# Redesigning a minibinder for a DUF3224 domain-containing protein

The target is a DUF3224 domain-containing protein from Actinomycetes.

Target sequence: MTNTFTMRTWDEKVVSGPEDGPRYAHAHATFTYSGLIEGESACDYLLYYPGEGYTGSPQTAPGFERIEGSVDGRKGSFVIRHDVAYGADGIRGTFTVVEGSGTGELAGLSGTGTIGGVSETVNYTFDHRL

Starting binder sequence: RFSSESLAEGAERYRRALRRLRRRYAARGDLSDEEREAYREELAYLEFVYRILKRLLERYEREQ

Backbone model:
């Protein structure tokens, strides 16, 4: 089984600070999941750029992602909290299911996972409990 | 709200950032080791994001 998600959209806008100095940007992204998780999602990241341009690009990008579809064949929706970073090996991070966020057959879902990738398609792991 | 204009604007922002960074590097042949590493990291990040945004835009346009 290959667990991946693929970015479909990315809309990044500065929400605080000057465009050419220290600033926070909001990025709204959508993904399609395959494997253990199947479905569509929307994720919102907050990116901190510590100065002009992209020098010292974000060490981590905290975000919340709502996923709608199925986990291991059980249907519903849930929210994960990301800690994701860009570095020498591309994108890496971890995520945790926000407790209480599961709906439908995913009510009570908990778990954690990892992500890694070098393109718009990212591999993930997910250790979950119901 | 998402649209192809949003992707196009994002890609252009990163393209301009790449152009500006490369121009700055070309004018500064006297970089320290630390400055060279910072430049390489910024370049790698910008190229990574730009490439992804271009792929997403091309996919969106093809699917329309």

Every structure and binding outcome described here is computed rather than measured.

1. The first mutant carries S6A in the binder's first helix, where Ser6 hydrogen-bonds to target Asp11. Predicted binding goes up, and the mutant becomes the running best. Ala6 rests against target Asp11, and binder Leu7 gains contact with target Thr9. The serine's hydrogen bond seems dispensable, and alanine may help by stabilizing the helix.

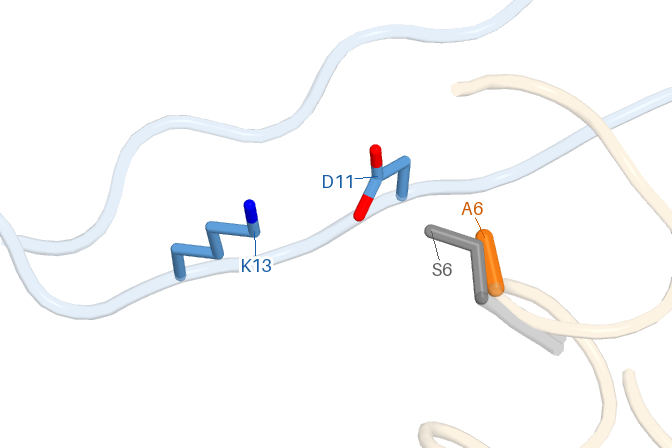
S6A beside target Asp11 and Lys13, with the old side chain in gray, the new one in orange and target residues in blue. Only one of the repeated predictions is pictured each time, with dashes for its possible hydrogen bonds; the text goes by what most predictions agree on, which may be fewer bonds.

2. Y14Q is paired with E41K. Binder Tyr14, in the first helix, hydrogen-bonds to target Glu12 and Tyr49 and lies against Tyr54; binder Glu41, in the second, grazes target Ser57. The pair leaves a far weaker predicted binder, which cannot be placed reliably on the target. Losing the tyrosine's ring and hydroxyl is a plausible cause, although E41K may contribute.

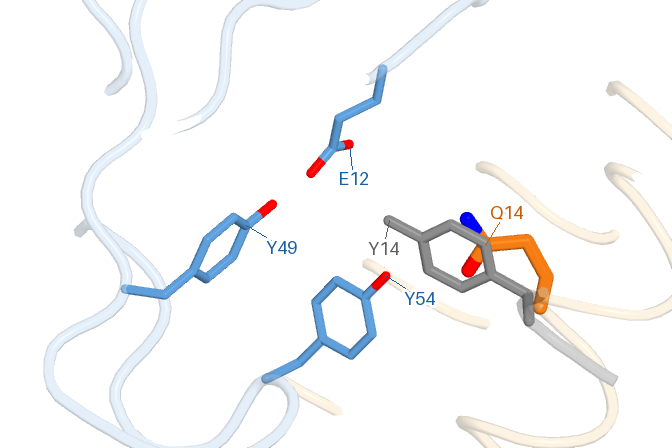
Y14Q with target Glu12, Tyr49 and Tyr54.

3. L7G and F48M alter one residue in each helix. Binder Leu7 touches target Thr9, while binder Phe48 nestles among target Tyr86, Ile91 and Val118. This mutant is predicted to perform far worse than the running best. No dependable complex emerges. Glycine may loosen the first helix, and methionine may fill the hydrophobic patch less well than a ring.

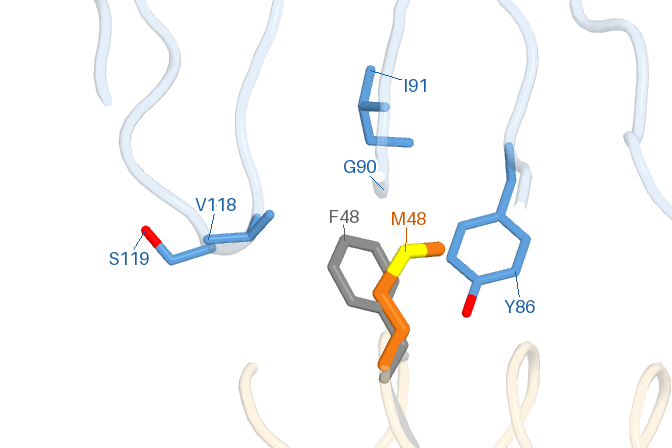
F48M, overlaid on the earlier design's pose, with target Tyr86, Gly90, Ile91, Val118 and Ser119.

4. F2M accompanies E42G. Binder Phe2, in the opening loop, has no lasting contact in the running best; binder Glu42, in the second helix, lies against target Tyr54 and Thr55 and hydrogen-bonds to the backbone of Tyr54. The replacements produce looser predicted binding. Gly42 only brushes that target loop, binder Ala38 and Tyr39 pick up contacts there, and binder Ala6 and Leu7 lose theirs elsewhere. Removing the glutamate side chain may let the binder shift.

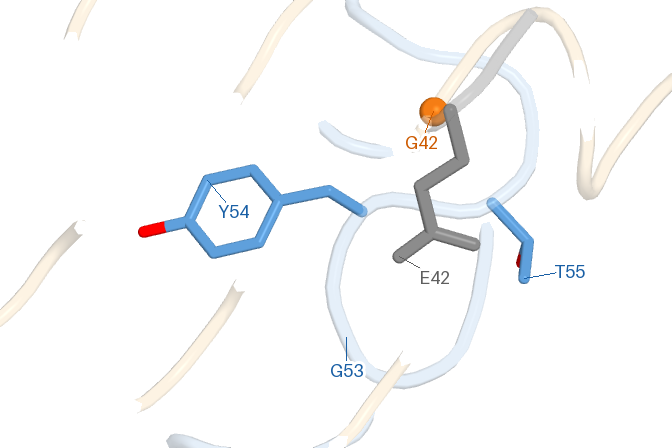
E42G with target Gly53, Tyr54 and Thr55.

5. L7M and I52F replace binder Leu7, next to target Thr9, and second-helix Ile52, which meets target Ser119 and Glu120. Predicted binding drops sharply, and the binder's placement becomes uncertain. Phenylalanine may be too bulky for position 52, but its effect cannot be separated from that of L7M.

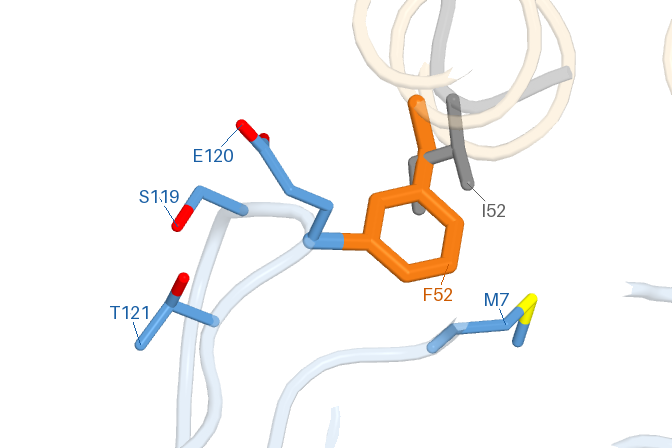
I52F with target Met7, Ser119, Glu120 and Thr121.

6. Y45F and I52K both lie in the second helix. Binder Tyr45 hydrogen-bonds to target Tyr49 and touches Tyr54 and Tyr86; binder Ile52 adjoins target Ser119 and Glu120. The pair leaves a much weaker binder in the prediction, with no trustworthy bound arrangement. The missing hydroxyl, the cost of partly burying a lysine, or both could be responsible.

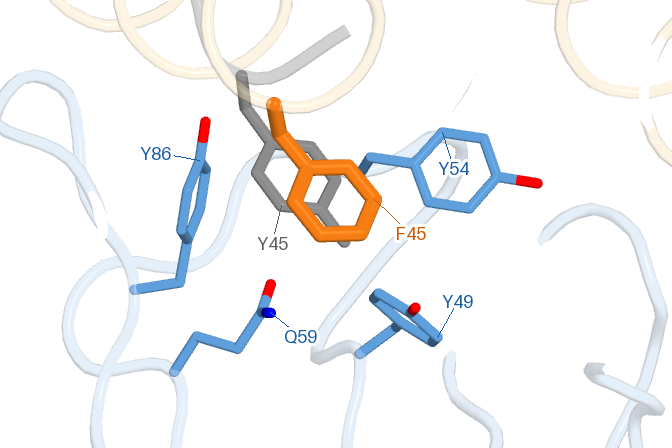
Y45F with target Tyr49, Tyr54, Gln59 and Tyr86.

7. E41L and F48Q change binder Glu41, which skims target Ser57, and binder Phe48, which covers target Tyr86, Ile91 and Val118. The modelled mutant performs worse than the running best. Leu41 grazes target Ala88, Gln48 hydrogen-bonds to the target backbone at Gly87, Ala88 and Gly90, and binder Ala44 loses its backbone hydrogen bond to target Tyr86. The new polar contacts apparently fail to repay the lost hydrophobic packing.

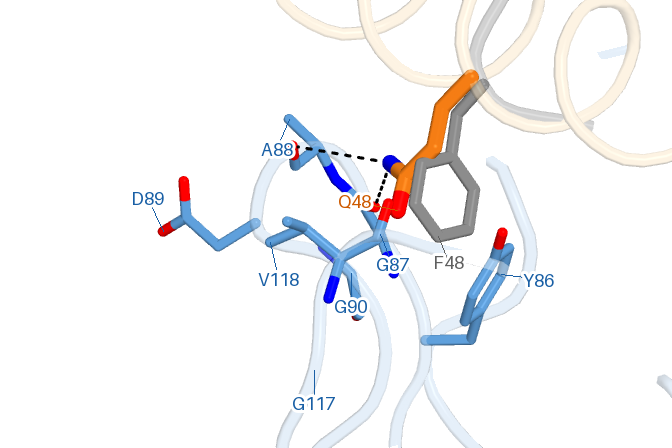
F48Q with target Tyr86, Gly87, Ala88, Gly90 and Val118.

8. F48E, on its own, replaces the same binder ring beside target Tyr86, Ile91 and Val118. It produces far looser computed binding, and no reliable complex. Here the loss belongs to position 48 alone, probably because a carboxylate gives up water without finding a compensating charge in this patch.

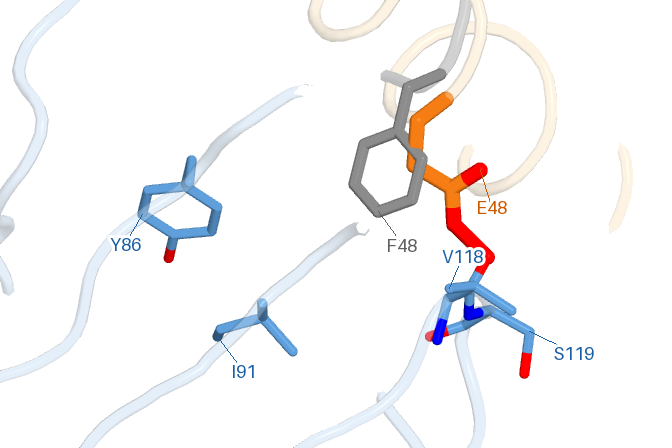
F48E with target Tyr86, Ile91, Val118 and Ser119.

9. E42R comes with L53T. Binder Glu42 holds target Tyr54 and Thr55, and binder Leu53, further along the second helix, leans on target Trp10. Expected binding falls steeply, leaving the docking unresolved. Arginine may fit the target loop poorly, while the smaller, more polar threonine may cover the tryptophan less well.

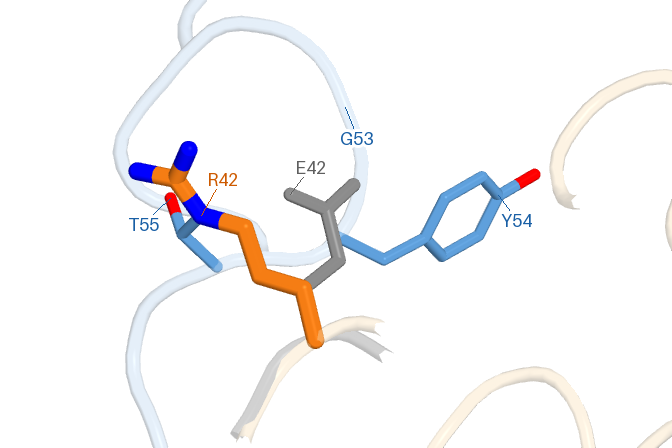
E42R, overlaid on the earlier design's pose, with target Gly53, Tyr54 and Thr55.

10. F2T and R51E replace binder Phe2 in the opening loop and Arg51 in the second helix, neither in consistent contact with the target. The pair leaves a stronger predicted binder and joins S6A in the running best. Neither new residue engages the target steadily, and binder Tyr45 loses its packing against target Tyr49, so the contacts do not explain the gain.

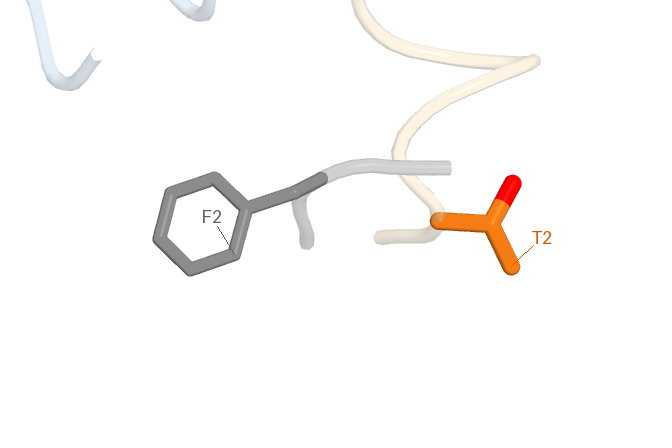
F2T, with the old binder overlaid on the new pose and no target residue near enough to draw.

11. E42Y and L46F introduce two aromatic rings into the second helix. Binder Glu42 hydrogen-bonds to target Thr55 and the backbone of Tyr54, and binder Leu46 sits against that same tyrosine. The mutant is predicted to perform far worse than the running best. Its position on the target is uncertain; the rings may crowd the loop while sacrificing the glutamate's hydrogen bonds.

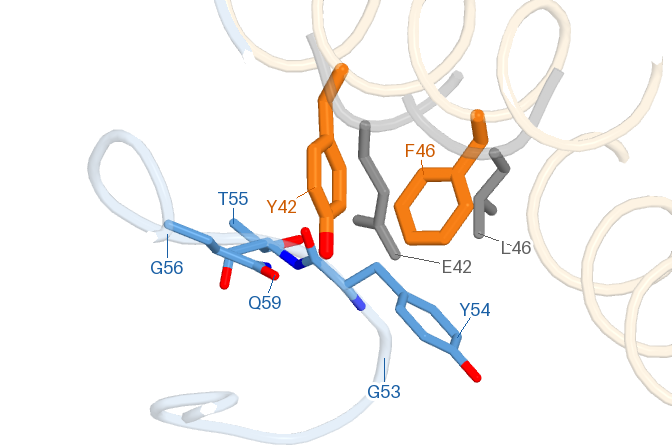
E42Y and L46F, overlaid on the earlier design's pose, with target Gly53, Tyr54, Thr55, Gly56 and Gln59.

12. E42R and F48R replace binder Glu42, at the target's Tyr54 loop, and binder Phe48, at the patch around target Ile91. Together they produce much looser predicted binding, without a credible bound structure. A positive charge probably suits the hydrophobic patch poorly, and arginine's side chain cannot accept hydrogen bonds as glutamate's does.

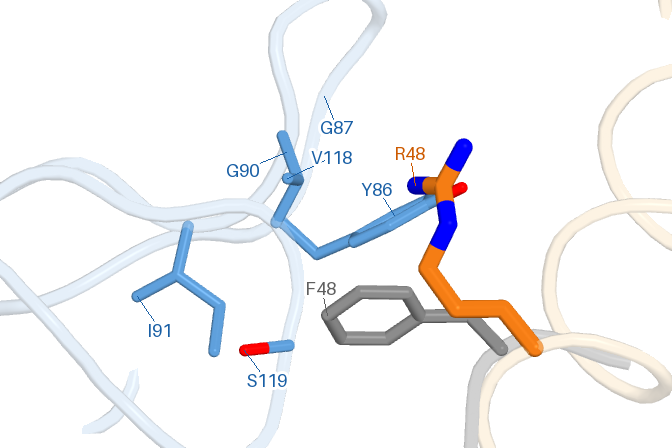
F48R, overlaid on the earlier design's pose, with target Tyr86, Ile91, Val118 and Ser119.

13. A38K lengthens binder Ala38, a second-helix residue with no persistent target contact. Predicted binding stays about level, and the replacement is not kept. Lys38 only just reaches target Thr55 and probably remains mostly in solvent.

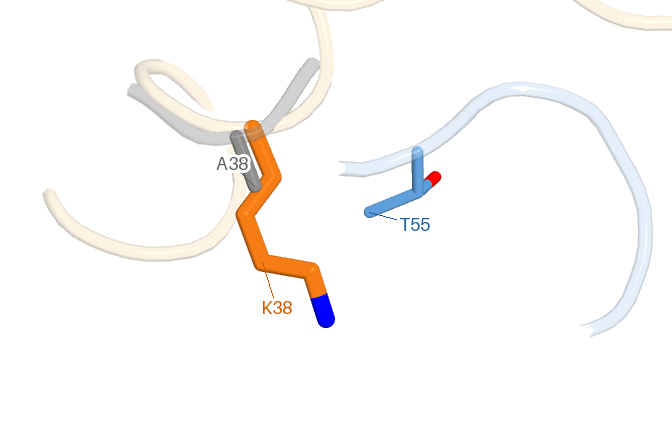
A38K with target Thr55.

14. E42M is combined with R59F. Binder Glu42 hydrogen-bonds to the target's Tyr54 loop, while binder Arg59, late in the second helix, sits near the similarly charged target Arg8. The pair leaves a far weaker modelled binder whose placement is unreliable. Any relief of repulsion seems outweighed, perhaps by the lost hydrogen bonds or a poor fit of the new ring.

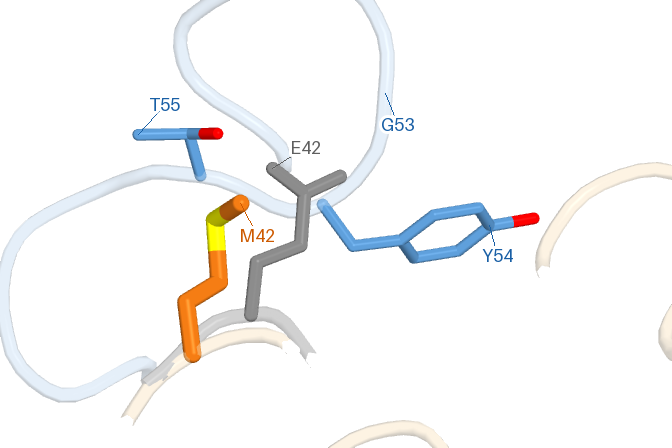
E42M, overlaid on the earlier design's pose, with target Gly53, Tyr54 and Thr55.

15. Y14E and E42M alter two binder residues that touch target Tyr54, with Tyr14 also hydrogen-bonding to target Glu12 and Tyr49. This mutant performs far worse than the running best in the computation, and no convincing complex results. The new glutamate may repel target Glu12, and both replacements may weaken the hold on target Tyr54.

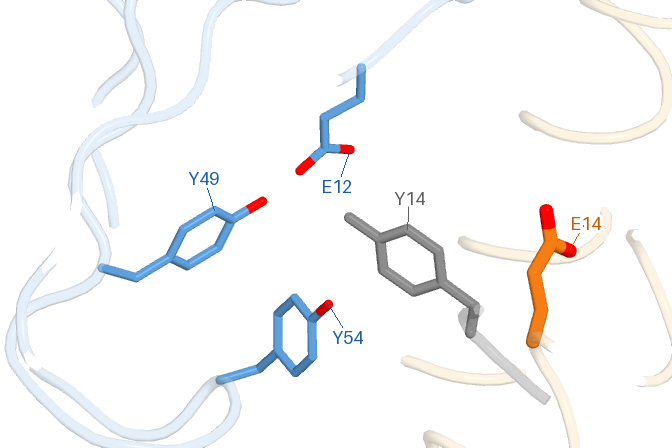
Y14E, overlaid on the earlier design's pose, with target Glu12, Tyr49 and Tyr54.

16. I52V and L56V shorten two second-helix side chains. Binder Ile52 contacts target Ser119 and Glu120, and binder Leu56 contacts target Met7 and Glu120. The pair produces tighter predicted binding and enters the running best. Both valines keep those partners, Val56 adds target Arg8, and binder Tyr60 now meets target Thr9. Smaller hydrophobic groups may let the helix settle closer, although neither replacement can be credited alone.

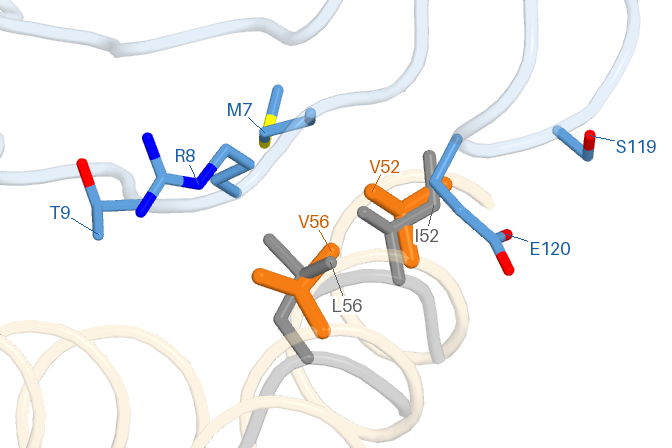
I52V and L56V with target Met7, Arg8, Thr9, Ser119 and Glu120.

17. L21A trims binder Leu21, a first-helix residue that makes no regular contact with the target. Predicted binding is essentially unchanged, so the running best stands. Ala21 likewise stays off the interface. Elsewhere, binder Arg59 gains a salt bridge to target Glu120 while binder Glu42 loses its hydrogen bonds to the target backbone, changes that may offset each other.

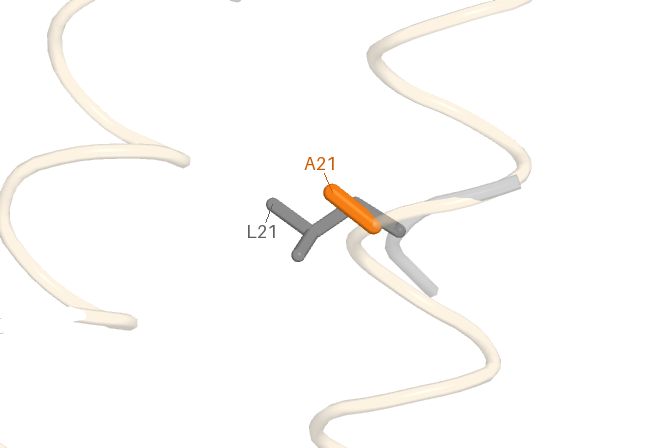
L21A, with no target residue near enough to draw.

The best design overall is mutant 16, which carries F2T, S6A, R51E, I52V and L56V. It is predicted to bind far better than the starting design, and its interface is modelled with confidence.

Final binder sequence: RTSSEALAEGAERYRRALRRLRRRYAARGDLSDEEREAYREELAYLEFVYEVLKRVLERYEREQ

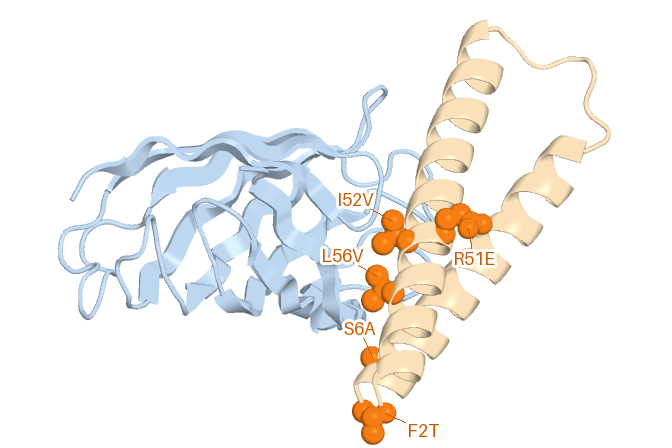
The final complex, with the target in pale blue, the binder in pale orange and side chains that differ from the start as orange spheres.

The predictions favor a binder that lays its second helix across the target, supported by the first. The clearest preference is for phenylalanine at binder position 48, against target Tyr86, Ile91 and Val118. Around target Tyr54, they favor keeping the binder's aromatic Tyr14 and Tyr45, hydrogen-bonding Glu42 and aliphatic Leu46, while binder Leu7 and Leu53 cover target Trp10. Support for these residues comes only from paired replacements, so their individual shares are uncertain.

Compact side chains are favored elsewhere: alanine at binder position 6, and valines together at 52 and 56, beside the salt bridge from binder Arg55 to target Glu120. Binder Thr2 and Glu51 are favored as a pair, without an evident interface role. The predictions argue against charged or polar residues at binder position 48 and, more tentatively, against replacing binder Glu42 or Tyr14 or putting a bulky or charged side chain at position 52.